The target is a nonstructural protein from unclassified Microviridae, possibly a single domain of it.

Target sequence: MKLFSVFDSKASTFCIPFVSQNDSTALRDFAHAASDRNLEIGKYPTDFSLFRIGSFDKTTGVVVPEATPVSLGVAASLINFEG

Starting antibody Fv, with heavy (HC) and light (LC) chains each numbered sequentially: VH: QVQLVQSGAEVKKPGASVKVSCKASGYTTTGSAIHWVRQAPGQGLEWMGYILPHIDSAEYNQKFKDRVTMTRDTSTSTVYMELSSLRSEDTAVYYCARTLIIDGVIDYWGQGTLVTVSS VL: DVVMTQSPLSLPVTLGQPASISCRSSQSLLDSSGYTALHWFQQRPGQSPRRLIYKVSNRASGVPDRFSGSGSGTDFTLKISRVEAEDVGVYYCSQSLDDIPTFGGGTKVEIK

Computed backbone of the complex, before any changes:
Amino acid sequence: MKLFSVFDSKASTFCIPFVSQNDSTALRDFAHAASDRNLEIGKYPTDFSLFRIGSFDKTTGVVVPEATPVSLGVAASLINFEG
Amino acid sequence: QVQLVQSGAEVKKPGASVKVSCKASGYTTTGSAIHWVRQAPGQGLEWMGYILPHIDSAEYNQKFKDRVTMTRDTSTSTVYMELSSLRSEDTAVYYCARTLIIDGVIDYWGQGTLVTVSS
Amino acid sequence: DVVMTQSPLSLPVTLGQPASISCRSSQSLLDSSGYTALHWFQQRPGQSPRRLIYKVSNRASGVPDRFSGSGSGTDFTLKISRVEAEDVGVYYCSQSLDDIPTFGGGTKVEIK
Repeated sequence: MKLFSVFDSKASTFCIPFVSQNDSTALRDFAHAASDRNLEIGKYPTDFSLFRIGSFDKTTGVVVPEATPVSLGVAASLINFEG
Repeated sequence: QVQLVQSGAEVKKPGASVKVSCKASGYTTTGSAIHWVRQAPGQGLEWMGYILPHIDSAEYNQKFKDRVTMTRDTSTSTVYMELSSLRSEDTAVYYCARTLIIDGVIDYWGQGTLVTVSS
Repeated sequence: DVVMTQSPLSLPVTLGQPASISCRSSQSLLDSSGYTALHWFQQRPGQSPRRLIYKVSNRASGVPDRFSGSGSGTDFTLKISRVEAEDVGVYYCSQSLDDIPTFGGGTKVEIK
């Protein structure tokens, strides 16, 4: 499992972290949120970025942080897919 | 038109490495993944891993984790799969295949690259 | 490690007759969004695979309506209502949970 958080650049804060299986599944959830205009991420997609912040070992219960949060992209870059 | 064009066939000796390219055209690579899937002669499909070309992120099948590396060149919209320490059982056609991150389903395949490993 | 099991391995059919291919997964393919991540690919002789059916029953663009998919849970079926000569090839079921696909062993469809 990997750990992620959304950074709000206007508030200068990371949101409550969440788990996802891998970077691809986290990016899918983030892209859906970025496409939803009822959510703050969808209203202001230039202000929010997804980061991978660590991993979680289900066997040991240990959280291992990334040395630094790894940017997976700004929400605005994910709302203009073409097929 | 979405297209994935792969590099040409390769013949290698055991212990060597191979690097196969996959050039994408007809779409913007942001928001997509490229998977690598191989097919040994007369056999089925085996997933090797994926790369997210817009970021430096890859996920590998545990079977290959110590021998496979996937990289990208964003300026040419090209991804690469490198398989090292080749064995005769690595003889296969290697495919790249696209998914859109939003749905995760393979929708387009490259033409395949035959890699033959023989002594 | 989601294991996909297809049957039969070989399926000789007469032109114009129906064909049916079975696929079973080692676990449920229902994802957190409520979709079932089961897909079918067709590989004609000498060609790359192409997407045929996605998410159980949706035909990909350009796929004739003689192809249909069904199933739920762990048991899935691909049907060809009237087999044509161009339907010769190997058919693979696949799952895409967690964006890590696995494939069935394939079913070779031949004209007898």

All structures and binding effects here are computed predictions, not measurements.

The mutant HC L100S, I102D, D103P scores far below the starting design, our initial reference, and has no reliable pose. HC I102 rests against target A31, H32 and F81 in the reference, while HC L100 and D103 only graze the target. Aspartate may suit that partly nonpolar patch poorly, though any of these mutations could be responsible.

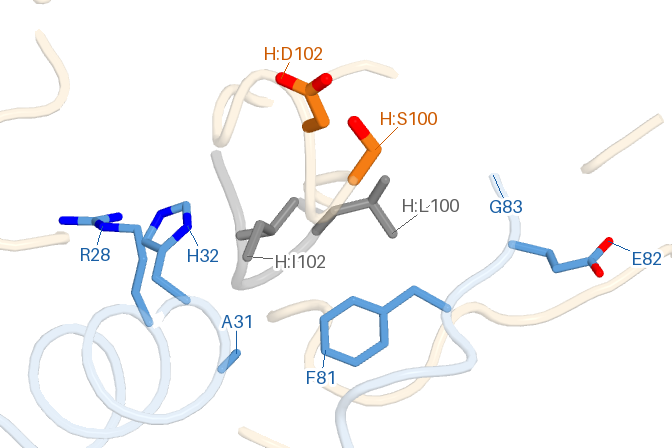
HC I102D and L100S overlaid on the reference pose near target A31, H32 and F81, with old side chains gray, new ones orange and target residues blue. Dashes in these pictures mark polar contacts in a single prediction; the text counts only contacts that most of the models share.

With HC I101Q, HC D103E and LC D98T, predicted binding is much weaker, and the pose is uncertain. In the reference, HC I101 lies against target L27 and R28, and LC D98 contacts target Q21 and N22. Polar glutamine is plausibly a poor partner for the leucine.

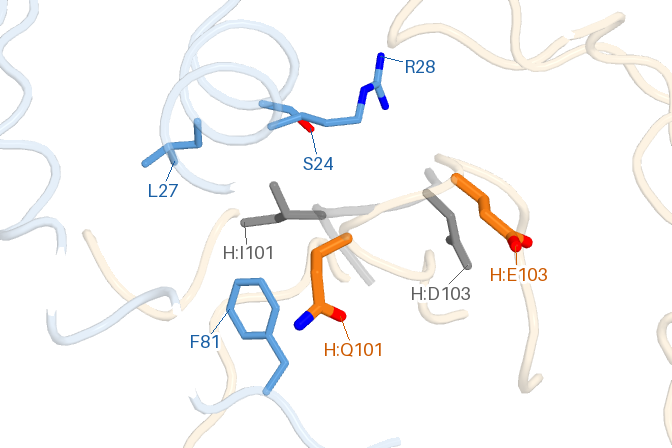
HC I101Q and D103E overlaid on the reference pose near target L27 and R28.

Combining HC L52I, HC G104T and LC D98N scores below the reference. HC I52 adds target L27 to its contacts with D23 and S24, HC T104 meets target R28, and LC N98 keeps the aspartate's contacts. These changes do not explain the drop.

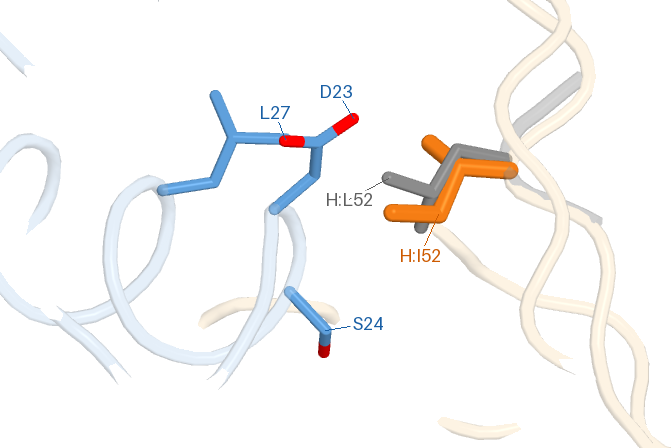
HC L52I beside target D23, S24 and L27.

HC L52I, I102Y and D103E together give stronger predicted binding and become the reference. HC I52 again reaches target L27. The larger HC Y102 keeps target A31, H32 and F81, extends to E82, and hydrogen-bonds to H32 through its backbone. HC E103 still only brushes target R28, which gains a salt bridge from LC D31. Broader packing may help, but no mutation is isolated.

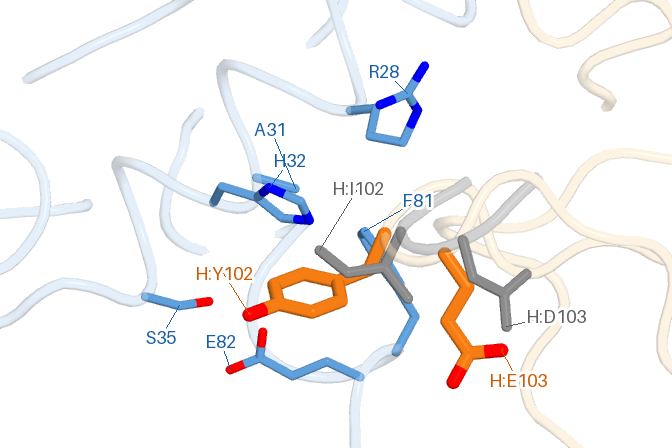
HC I102Y and D103E with target R28, A31, H32, F81 and E82.

The mutant HC I52L, E59Y, Y102W scores below the reference. The pose changes, placing HC W102 against target V6, C15, F18 and A33. HC positions 52 and 59 lose steady contact, including the salt bridge from HC E59 to target K2. The missing charge or the bulkier ring could favor this rearrangement.

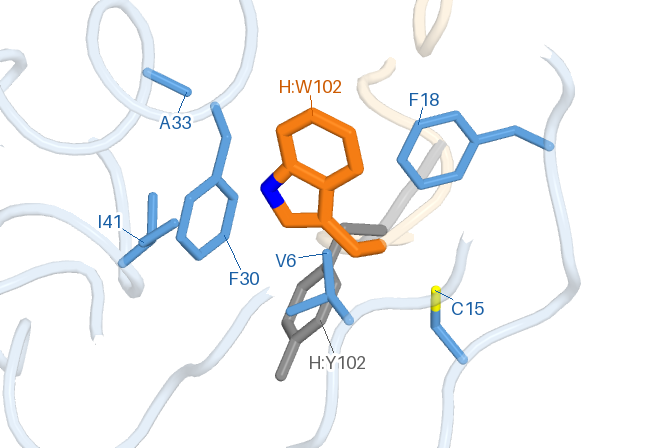
HC Y102W near target V6, C15, F18 and A33, with the old binder overlaid on the new pose.

LC S33T alone strengthens predicted binding and is carried forward. The serine's hydrogen bond to target H32 gives way to threonine packing against R28 and H32. The added methyl group apparently offsets the loss of that bond and of the salt bridge between LC D31 and target R28.

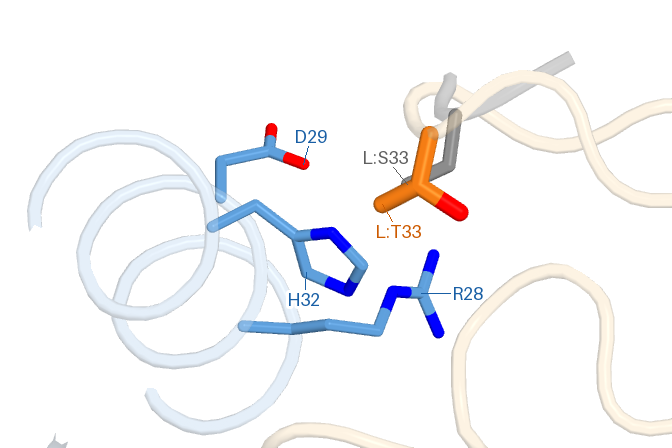
LC S33T beside target R28, D29 and H32.

Adding HC I34M, LC A37Y and LC I100L scores above the reference, and all are kept. LC Y37 lies along target R28 and hydrogen-bonds to it, where alanine made no lasting contact. HC M34 stays off the target, and LC L100 only skims it. Nearby, LC D31 regains its salt bridge and LC Y35 meets target H32, while LC S32 and T33 lose contacts. Tyrosine's ring and hydroxyl suit arginine, a plausible but unisolated source of the gain.

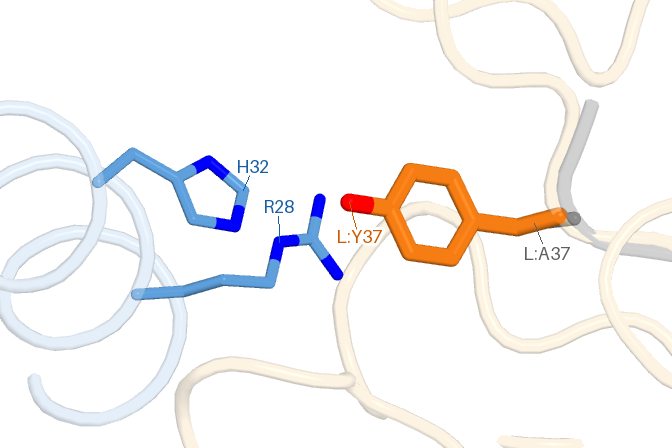
LC A37Y beside target R28 and H32.

Predicted binding is far weaker for HC Y102V with LC S96R and L97G. HC V102 keeps the tyrosine's contacts, and both LC positions keep their backbone hydrogen bonds to target R28. However, LC R96 brings a positive charge close to R28, which loses its salt bridge to LC D31 and hydrogen bond to LC Y37. Repulsion is a likely contributor.

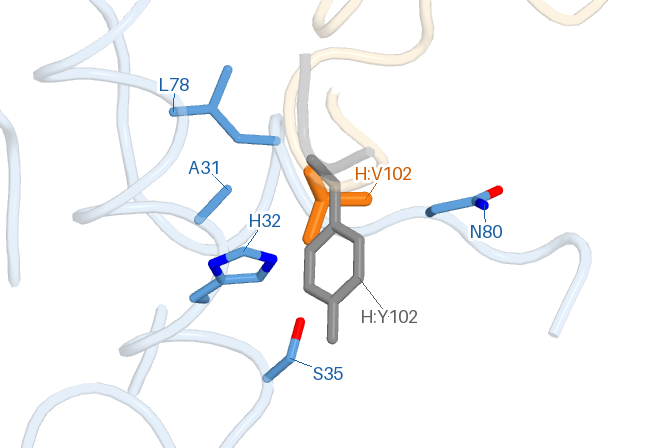
HC Y102V near target A31, H32 and S35.

The single mutant HC G104D scores far below the reference. Glycine only grazed target R28, whereas aspartate presses against it and forms a salt bridge, as LC D31 loses its own. Together with the earlier threonine mutant, this suggests that a side chain here disturbs the arrangement around R28, even when its charge is complementary.

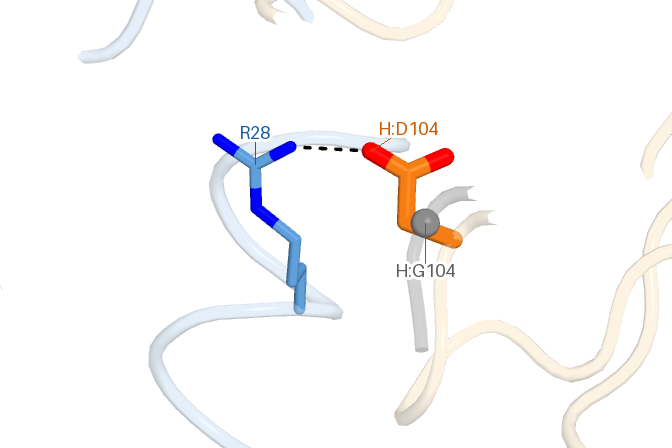
HC G104D beside target R28.

For HC L100I, predicted binding is weaker. Leucine has no persistent target contact, and isoleucine only brushes target E82 and G83, so contacts offer little explanation. Branching next to the backbone may alter the shape of CDR-H3.

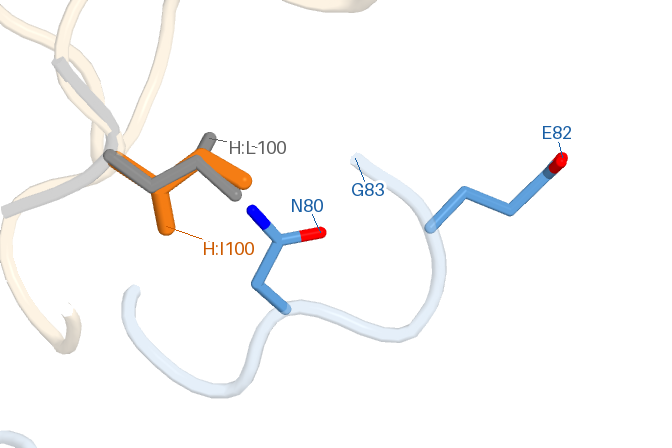
HC L100I near target N80, E82 and G83.

HC I52Y, HC I101Y and LC D98H yield a mutant that scores far below the reference, without a dependable pose. The reference isoleucines sit against the target helix spanning D23 to R28, and LC D98 meets target Q21 and N22. Aromatic rings may be too large for these sites.

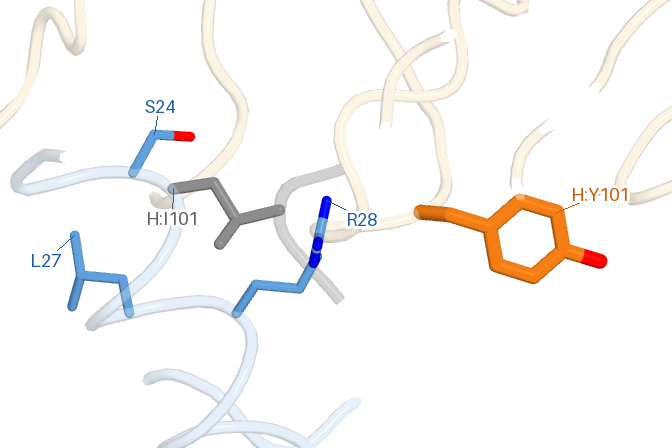
HC I101Y overlaid on the reference pose near target S24, L27 and R28.

With HC E59R, LC D99Y and LC L100I, predicted binding is much weaker and the placement is unresolved. The mutations remove the acids that pair HC E59 with target K2 and LC D99 with target R28. An arginine facing K2 could add repulsion, and tyrosine may crowd target S24 and T25.

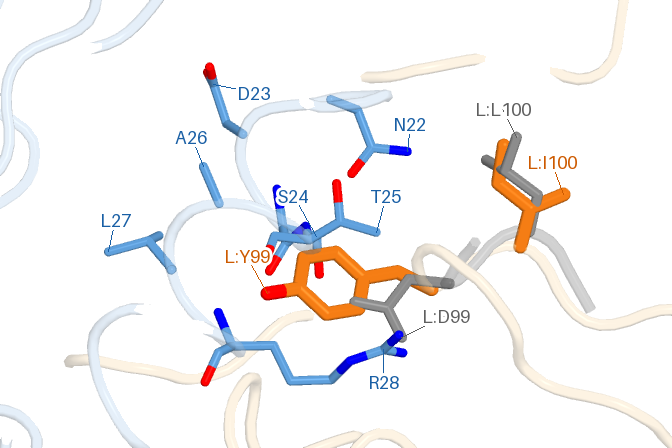
LC D99Y and L100I overlaid on the reference pose near target N22 through R28.

The combination HC G31I, HC Y102R and LC L97P scores below the reference. HC I31 packs against target L78, HC R102 adds contact with target F81 and a hydrogen bond to S35, and LC P97 retains the backbone bond to target R28. HC T30 leaves target S77, but the contacts give no clear cause.

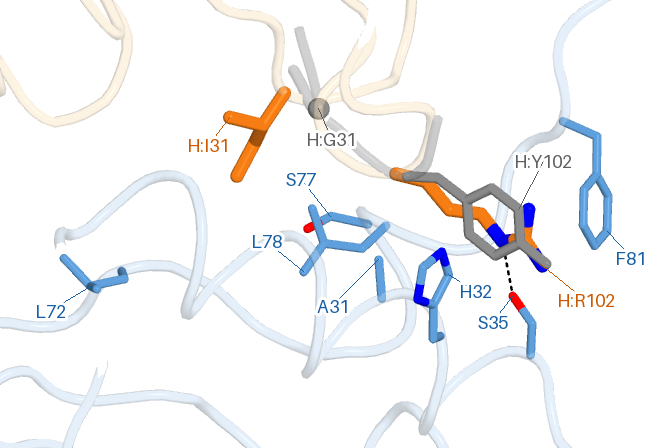
HC Y102R and G31I with target H32, S35, L78 and F81.

Predicted binding is stronger with HC A33I, LC T33R and LC D99G, which form the new reference. HC I33 reaches target S24, which alanine did not. LC R33 turns light contact with target D29 and H32 into packing and a salt bridge to D29, despite lying near R28. LC G99 gives up the aspartate's hydrogen bond to target S24 and salt bridge to R28, so these are dispensable in this combination. The new contacts may compensate.

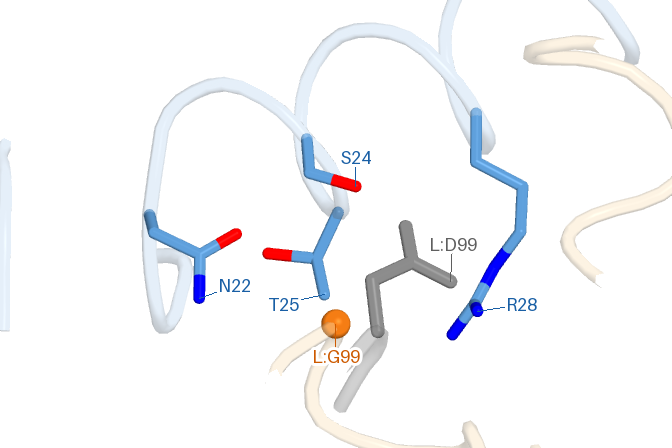
LC D99G beside target N22, S24, T25 and R28.

HC Y102F scores about level with the reference, so tyrosine stays. Phenylalanine keeps the packing on target A31 and H32 and the backbone bond to H32, but loses F81. Neither the hydroxyl nor that contact appears to matter much.

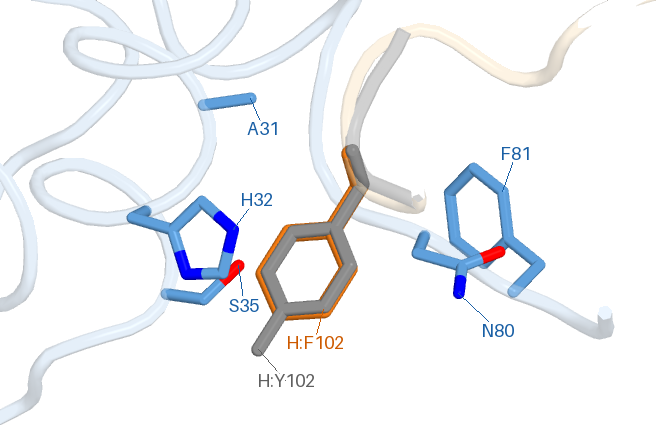
HC Y102F near target A31, H32 and F81.

The best design carries HC A33I, I34M, L52I, I102Y and D103E, with LC S33R, A37Y, D99G and I100L. Its predicted binding is far stronger than at the start, and its modelled interface is confident.

Final sequence: VH: QVQLVQSGAEVKKPGASVKVSCKASGYTTTGSIMHWVRQAPGQGLEWMGYIIPHIDSAEYNQKFKDRVTMTRDTSTSTVYMELSSLRSEDTAVYYCARTLIYEGVIDYWGQGTLVTVSS VL: DVVMTQSPLSLPVTLGQPASISCRSSQSLLDSRGYTYLHWFQQRPGQSPRRLIYKVSNRASGVPDRFSGSGSGTDFTLKISRVEAEDVGVYYCSQSLDGLPTFGGGTKVEIK

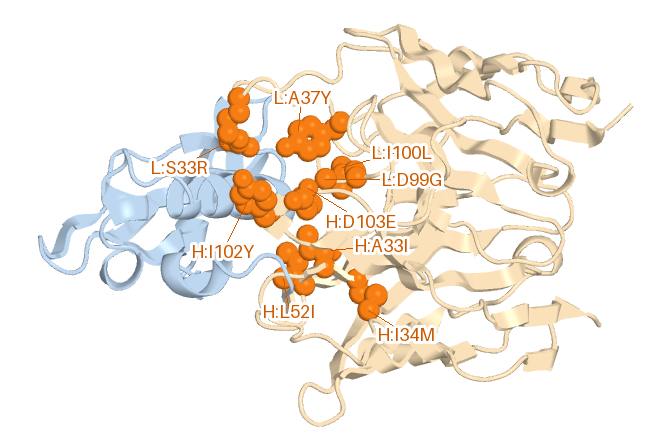
The final complex, with the target pale blue, the binder pale orange and side chains that differ from the start as orange spheres.

The predictions favor a binder that covers the target from N22 to H32. Isoleucines at HC 33, 52 and 101 pack against target D23, S24 and L27, while tyrosine or phenylalanine at HC 102 covers A31 and H32. Target R28 is held by LC Y37 and the backbones of LC S96 and L97, and target D29 pairs with LC R33. Polar anchors persist from HC Y50 to target N22 and S24, HC S57 to D23, HC E59 to K2, and the LC D98 backbone to N22, with HC I55 resting on target L72. Most of these preferences rest on combined mutations or retained contacts.

The clearest changes to avoid are aspartate for HC G104 and isoleucine for HC L100. Less certainly, the predictions disfavor arginine at LC 96, losing the acid at HC 59, and polar or bulky replacements for HC I101. Around target R28, an added salt bridge appears to count for less than preserving the neighboring interactions.